# Designing a nanobody against an Arm DNA-binding domain-containing protein

The target is an Arm DNA-binding domain-containing protein from Bacteroidota.

Target sequence: MRRKKGFEYGEGKYYLTIKSSPNNITLYRESKGSAVQAYFRYKGVGKDVEWQGQWNGKEFVDSQEPRHVPEMA

Starting nanobody, numbered sequentially along its chain: QLQLVESGGGLVQAGGSMRLSCAASGTLPISAVGWHRQAPGKQRELVARISSGGTYYDDSVKGRFTISRDNTKNTVYLQMNSLKVEDTAVYYCAAAVPEDYRLGEYAIYWGQGTQVTVSS

The two are predicted to dock like this:
Amino acid sequence: MRRKKGFEYGEGKYYLTIKSSPNNITLYRESKGSAVQAYFRYKGVGKDVEWQGQWNGKEFVDSQEPRHVPEMA
Amino acid sequence: QLQLVESGGGLVQAGGSMRLSCAASGTLPISAVGWHRQAPGKQRELVARISSGGTYYDDSVKGRFTISRDNTKNTVYLQMNSLKVEDTAVYYCAAAVPEDYRLGEYAIYWGQGTQVTVSS
Repeated sequence: MRRKKGFEYGEGKYYLTIKSSPNNITLYRESKGSAVQAYFRYKGVGKDVEWQGQWNGKEFVDSQEPRHVPEMA
Repeated sequence: QLQLVESGGGLVQAGGSMRLSCAASGTLPISAVGWHRQAPGKQRELVARISSGGTYYDDSVKGRFTISRDNTKNTVYLQMNSLKVEDTAVYYCAAAVPEDYRLGEYAIYWGQGTQVTVSS
């Protein structure tokens, strides 16, 4: 039976972590667009959010924090 | 709300044993509890997981580590036997919690971590 990941990062998914007390919370989304939307939604309500990027099966890639260029007003 | 309180880490000689505990409190439903570890310069990795569907172990710890749950105390344990220097890491308790259906499937709540150091 091939090993199936439970808590392990899912290939192709985008991850972000809310740095909070008492627990840090890691969320994922299937697409970059929805992950960026979540990132700014949580930052907008005052959370300290770390962008982790996309898990490629081995490491996080695309890990530079998103910029909200279209809403620069 | 969910709190995870870890205990049991420390210094141990190679070949020795150590038991980690993760006490969970709060009202959020927990679908699975796991232990992860992160050694210096490495990514955090899943070591063991327990859920209603059973247990999982990473190949590097099979036969040496045992995850178990005491439902009367809402506590999950990681019994670590035959410890090796390469088991040295910060060990994190983690809980998988179903997120709001409209926002996604699961969130992972992390404990603060406990250092395990295995000396030769």

Every structure and every effect on binding here is a computed prediction, not a measurement.

## CDR3 and CDR1 along the target's surface

The starting nanobody is our first reference, the design a variant has to beat. Its A94, at the base of CDR3, rests against F7 in a target loop. Is predicted binding up, down or flat after A94Y?

Far down, so the reference stays. The variant cannot be placed on the target with any confidence, leaving no new contacts to inspect. A likely explanation is that the tyrosine ring takes space that F7 needs.

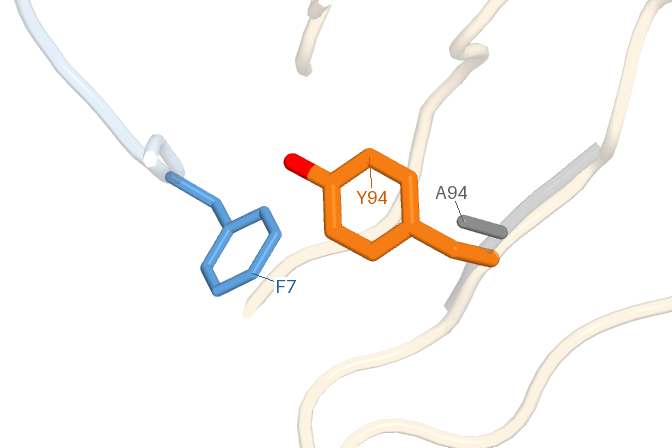
Close-up of A94Y with target F7, showing the old side chain in gray, the new one in orange and the target in blue. These views use one predicted model apiece and draw its polar contacts as dashes; the discussion ignores those that don't recur across predictions.

Further along CDR3, the binder's E105 lies against Y28 on a target strand. Would you call E105D, which shortens the side chain but keeps its charge, a gain or a loss?

Seemingly neither: the prediction is a wash, and the mutation is not kept. D105 still touches Y28 and adds a hydrogen bond to it, but sits near the target's negatively charged E30. The bond and the repulsion may cancel.

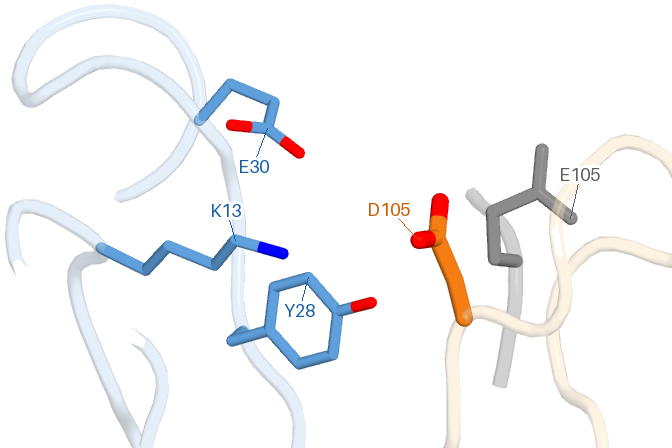
E105D with target residues K13, Y28 and E30.

The binder's A96, also in CDR3, presses its methyl group against target F7. Would ordering A96E give you a better binder?

No, it is predicted to be worse, and alanine stays. No reliable arrangement of the complex emerges. Glutamate is both longer and charged, and either property could be unwelcome beside a nonpolar ring.

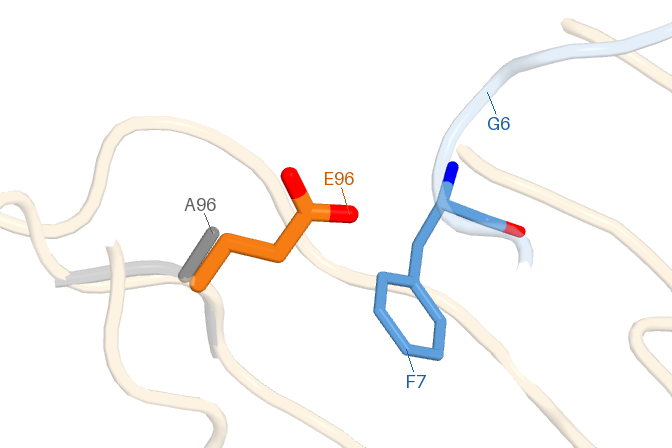
A96E beside the target's G6 and F7.

L103, in the binder's CDR3, has no consistent contact with the target. After L103Y, how well does the nanobody bind?

Probably about as well as before, by the prediction, so leucine stays. The tyrosine reaches the target's I18, I25, L27 and Y42, and binder Y106 gains contact with target Y28. However, the salt bridge from binder E99 to target R29 disappears, which may offset the added packing.

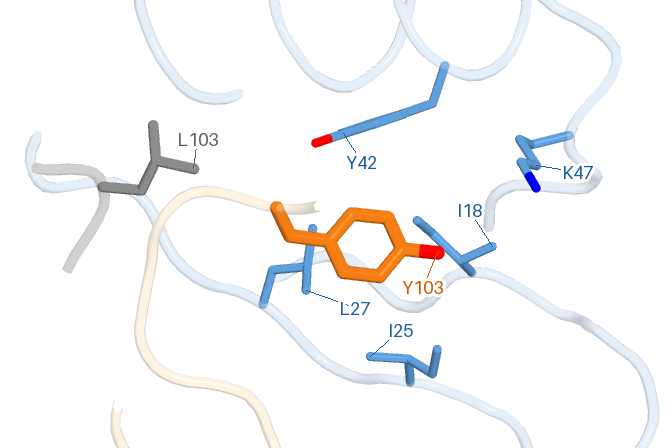
L103Y with target I18, I25, L27, Y42 and K47, the old binder laid onto the new pose.

In CDR1, the binder's A32 is another alanine touching target F7. Up, down or flat: where does A32S take predicted binding?

Flat, and the reference is unchanged. The more polar serine makes no lasting contact with the target. Since that costs nothing evident, the alanine's contact probably contributes little.

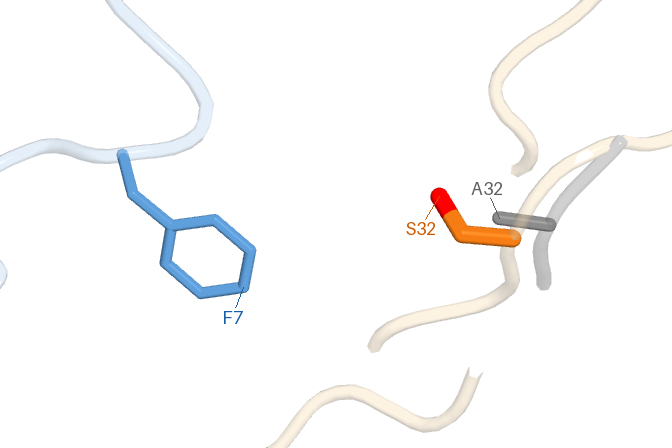
A32S shown with the target's F7.

## Around the target's F7

The binder's A94 meets target F7 with a methyl group, which A94G removes. In your view, is that a gain or a loss?

Seemingly a gain, and a large one in the prediction, so A94G becomes the reference. G94 only grazes F7, while binder Y106 now lies against target G6. Taken with the tyrosine result, this suggests that even a methyl group crowds the site, and that removing it lets the target's loop settle more comfortably.

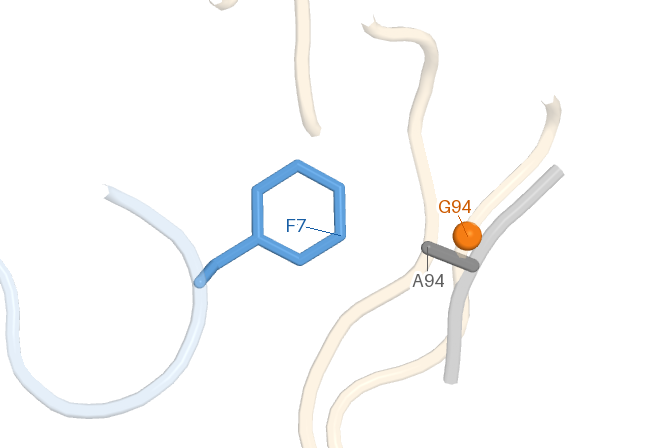
A94G shown with the target's F7.

The binder's V33, in CDR1, makes only glancing contact with target F7. Would adding V33M give you a better binder than you have now?

Yes, it is predicted to be better, and the reference becomes V33M/A94G. Methionine touches F7 just as lightly, so the contacts do not explain the gain. Improved packing within the nanobody is one possibility.

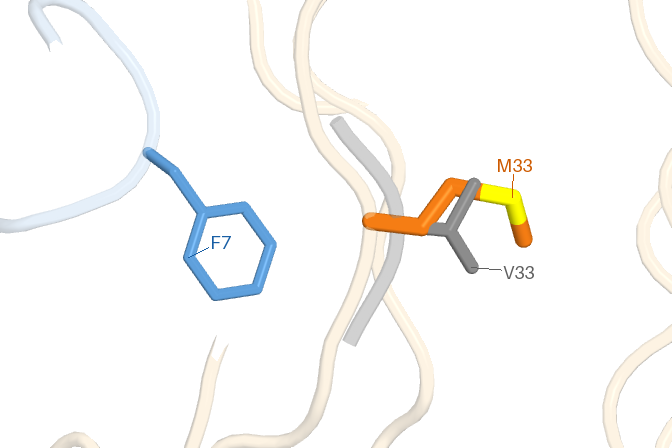
V33M shown with the target's F7.

In this reference, the binder's A96 still sits against target F7. After A96Y puts an aromatic ring there, how well does the nanobody bind?

Far less well, according to the prediction, and the mutation is dropped. The nanobody shifts on the target, and Y96 merely brushes target Y28. Binder Y106 gains a backbone hydrogen bond with Y28 but leaves target K5, while binder I108 trades F7 for Y28. Binder H36 also loses its hydrogen bond to the F7 backbone. The added bulk seems to pry the nanobody away from this loop.

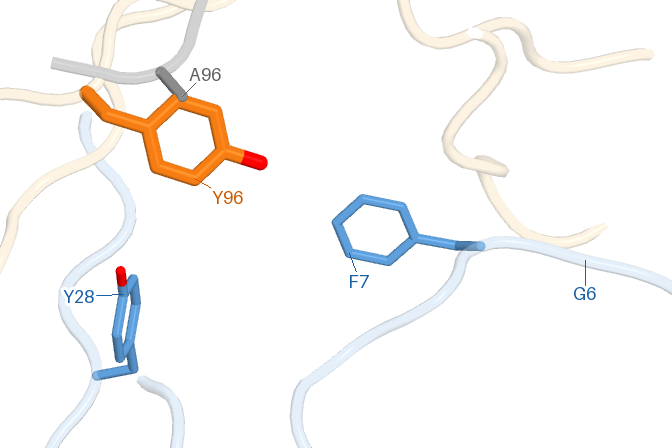
A96Y with target residues G6, F7 and Y28.

The binder's G94 has only a faint contact with target F7. With M33 now in place, does G94Y send predicted binding up, send it down or leave it flat?

Far down, so glycine stays. As with A94Y, no trustworthy placement is found. Tyrosine fares badly in both backgrounds, which supports the idea that F7 needs this space empty.

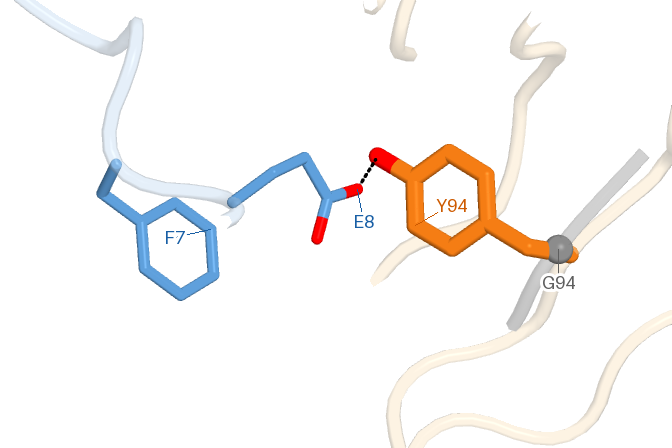
G94Y beside the target's F7 and E8.

A96W replaces the binder's small contact with target F7 by the largest side chain available. Do you expect a gain or a loss?

A large predicted loss, and the reference holds. The modelled complex is too uncertain to assign contacts. Aromatic rings can stack well against phenylalanine, but they need room, and this position apparently has little.

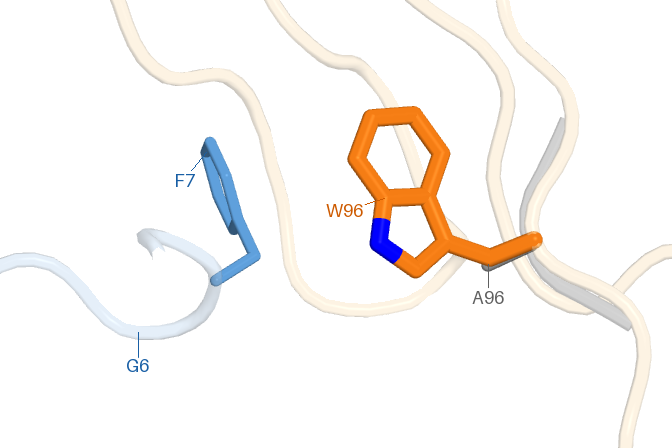
A96W beside the target's G6 and F7.

## The Y28–R29 strand and the K5–F7 loop

In the current reference, the binder's E105 forms a salt bridge with target R29. Would ordering E105L, with its uncharged side chain, get you a better binder?

Yes, the prediction is better, and the reference becomes V33M/A94G/E105L. Leucine lies against both Y28 and R29 of the target, and neighboring binder Y106 gains a hydrogen bond from its backbone to Y28. A tyrosine ring and an arginine's hydrocarbon stem both offer nonpolar surface, which may suit leucine better than either glutamate or aspartate.

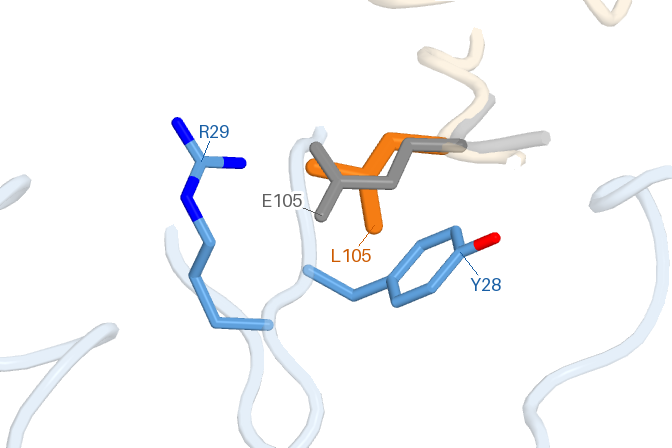
E105L with target residues Y28 and R29.

A96R puts a long, flexible, positive side chain where the binder's alanine touches target F7. How well does this variant bind?

It is expected to bind far less well, and is set aside. R96 contacts target G6 instead of F7. Binder Y106 loses both its contact with G6 and its hydrogen bond to target Y28, although binder Q3 picks up target P22. Acidic, aromatic and basic replacements all lose to alanine, so size is the likeliest common cause.

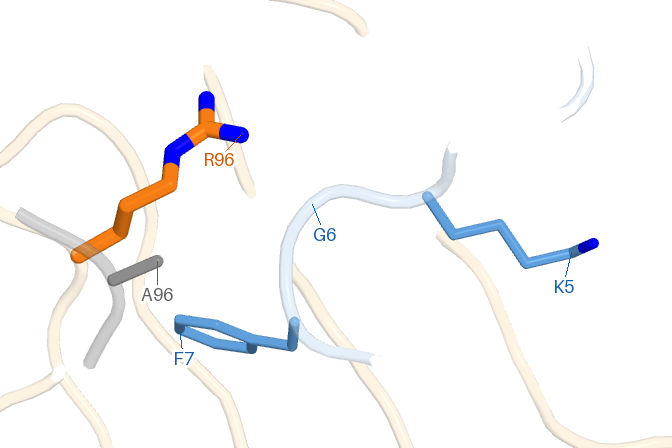
A96R with target residues K5, G6 and F7.

## CDR2 and the span of CDR3

The binder's T55, in CDR2, makes no sustained contact with the target. Is predicted binding up, down or flat after T55D?

Flat, so threonine stays. Aspartate finds no stable partner either. The position probably lies too far out in solvent for the added charge to matter.

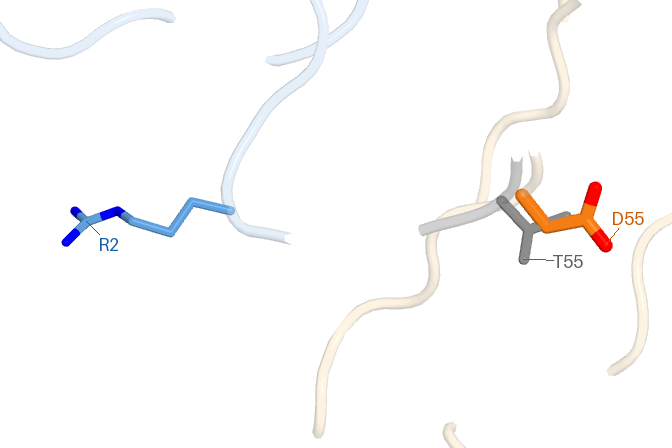
T55D shown with the target's R2.

The binder's E99, in CDR3, pairs its charge with target R29. Would you judge E99I, another exchange of an acid for a nonpolar side chain, a gain or a loss?

Seemingly a loss, as modelled, and glutamate stays. Isoleucine gives up the salt bridge and only skims target L27. Binder A96 gains contact with target G6, but binder L105 loses R29. E99 may therefore also help hold the arginine where the leucine can reach it.

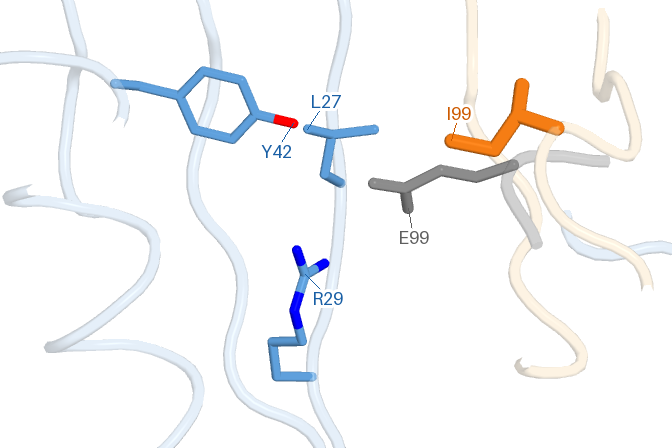
E99I with target residues L27, R29 and Y42.

The binder's G104, in CDR3, hydrogen-bonds to target Y28 through its backbone. Would ordering G104Y improve on the reference?

No, it is predicted to be an equivalent binder and is not carried forward. Y104 makes the same backbone bond, and its ring adds no steady contact. The main chain appears to do the work here, with room to spare for a side chain.

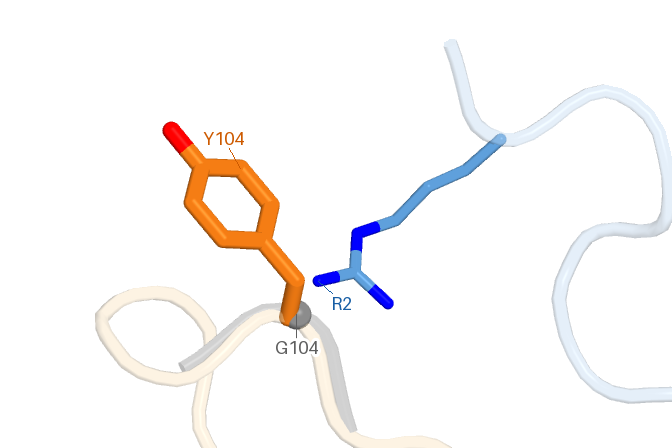
G104Y shown with the target's R2.

Between G94 and A96, the binder's A95 has only marginal contact with target F7. After A95M, how well does the nanobody bind?

Probably less well, the prediction says, so alanine stays. Methionine engages F7 no more closely. In the binder's framework, Q3 gains contact with target P22, while L2 loses its backbone hydrogen bond to target N23. The larger side chain may disturb the nanobody's own packing near its N-terminus, though the contacts leave the cause unclear.

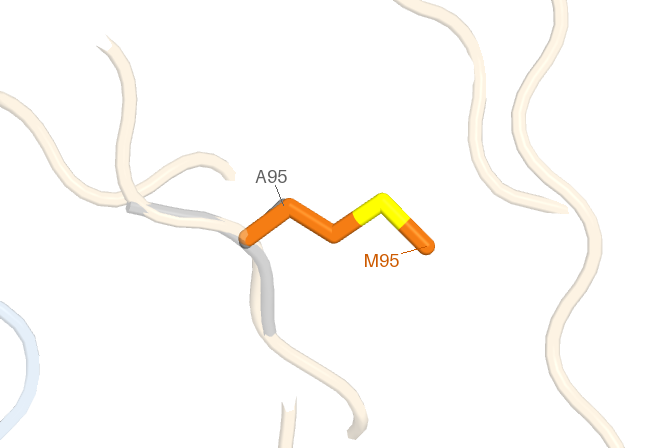
A95M, with no target residue close enough to be drawn.

E99N swaps the binder's salt bridge partner for target R29 for a shorter, neutral but still polar residue. Up, down or flat?

Far down in the prediction, and the reference stands. N99 has no dependable target contact. Binder L103 gains target I25 and L27, and binder Q3 gains target P22. But binder A96 leaves target F7, and the backbone hydrogen bonds from binder L2 to target N23 and from binder G104 to target Y28 vanish. Both neutral replacements lose, suggesting that the charge at position 99 helps anchor CDR3.

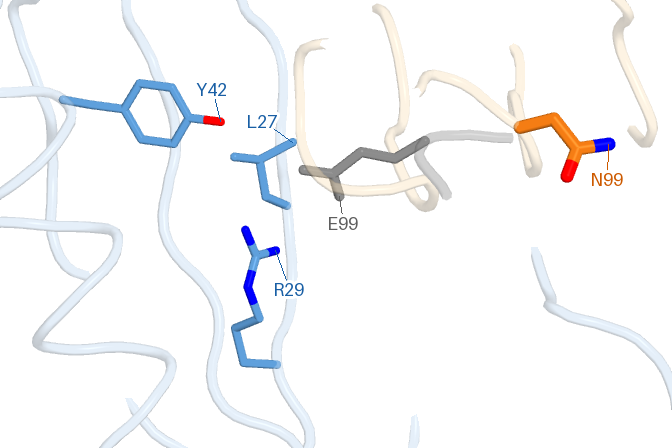
E99N with target residues L27, R29 and Y42.

## The interface as a whole

The best design is V33M/A94G/E105L. It is predicted to bind far better than the start, and its interface is modelled with confidence.

Final sequence: QLQLVESGGGLVQAGGSMRLSCAASGTLPISAMGWHRQAPGKQRELVARISSGGTYYDDSVKGRFTISRDNTKNTVYLQMNSLKVEDTAVYYCGAAVPEDYRLGLYAIYWGQGTQVTVSS

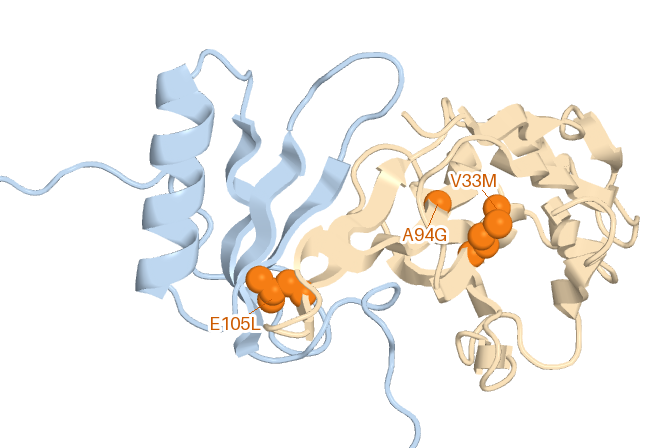
The whole final complex, with the target in pale blue, the binder in pale orange and the side chains that differ from the start as orange spheres.

So what does this target want from a binder? Above all, the predictions favor room for its F7. The binder's H36, L46, R49, A96 and I108 surround that residue, with glycine preferred at position 94 and alanine at 95 and 96. Methionine is favored over valine at 33, for reasons the contacts do not reveal.

At the target's Y28 and R29, the predictions favor a negative charge at binder position 99 and a nonpolar leucine at 105, alongside backbone hydrogen bonds from G104 and Y106. The binder's I108 and W110 pair their backbones with target T26 and N24, and its Y109 rests against target N23 and I25, though no variant tests these positions.

The predictions disfavor added bulk at binder positions 94 to 96 and loss of the charge at 99, and are indifferent to the mutations tried at 32, 55, 103 and 104. Before counting a new contact as progress, check what it displaces.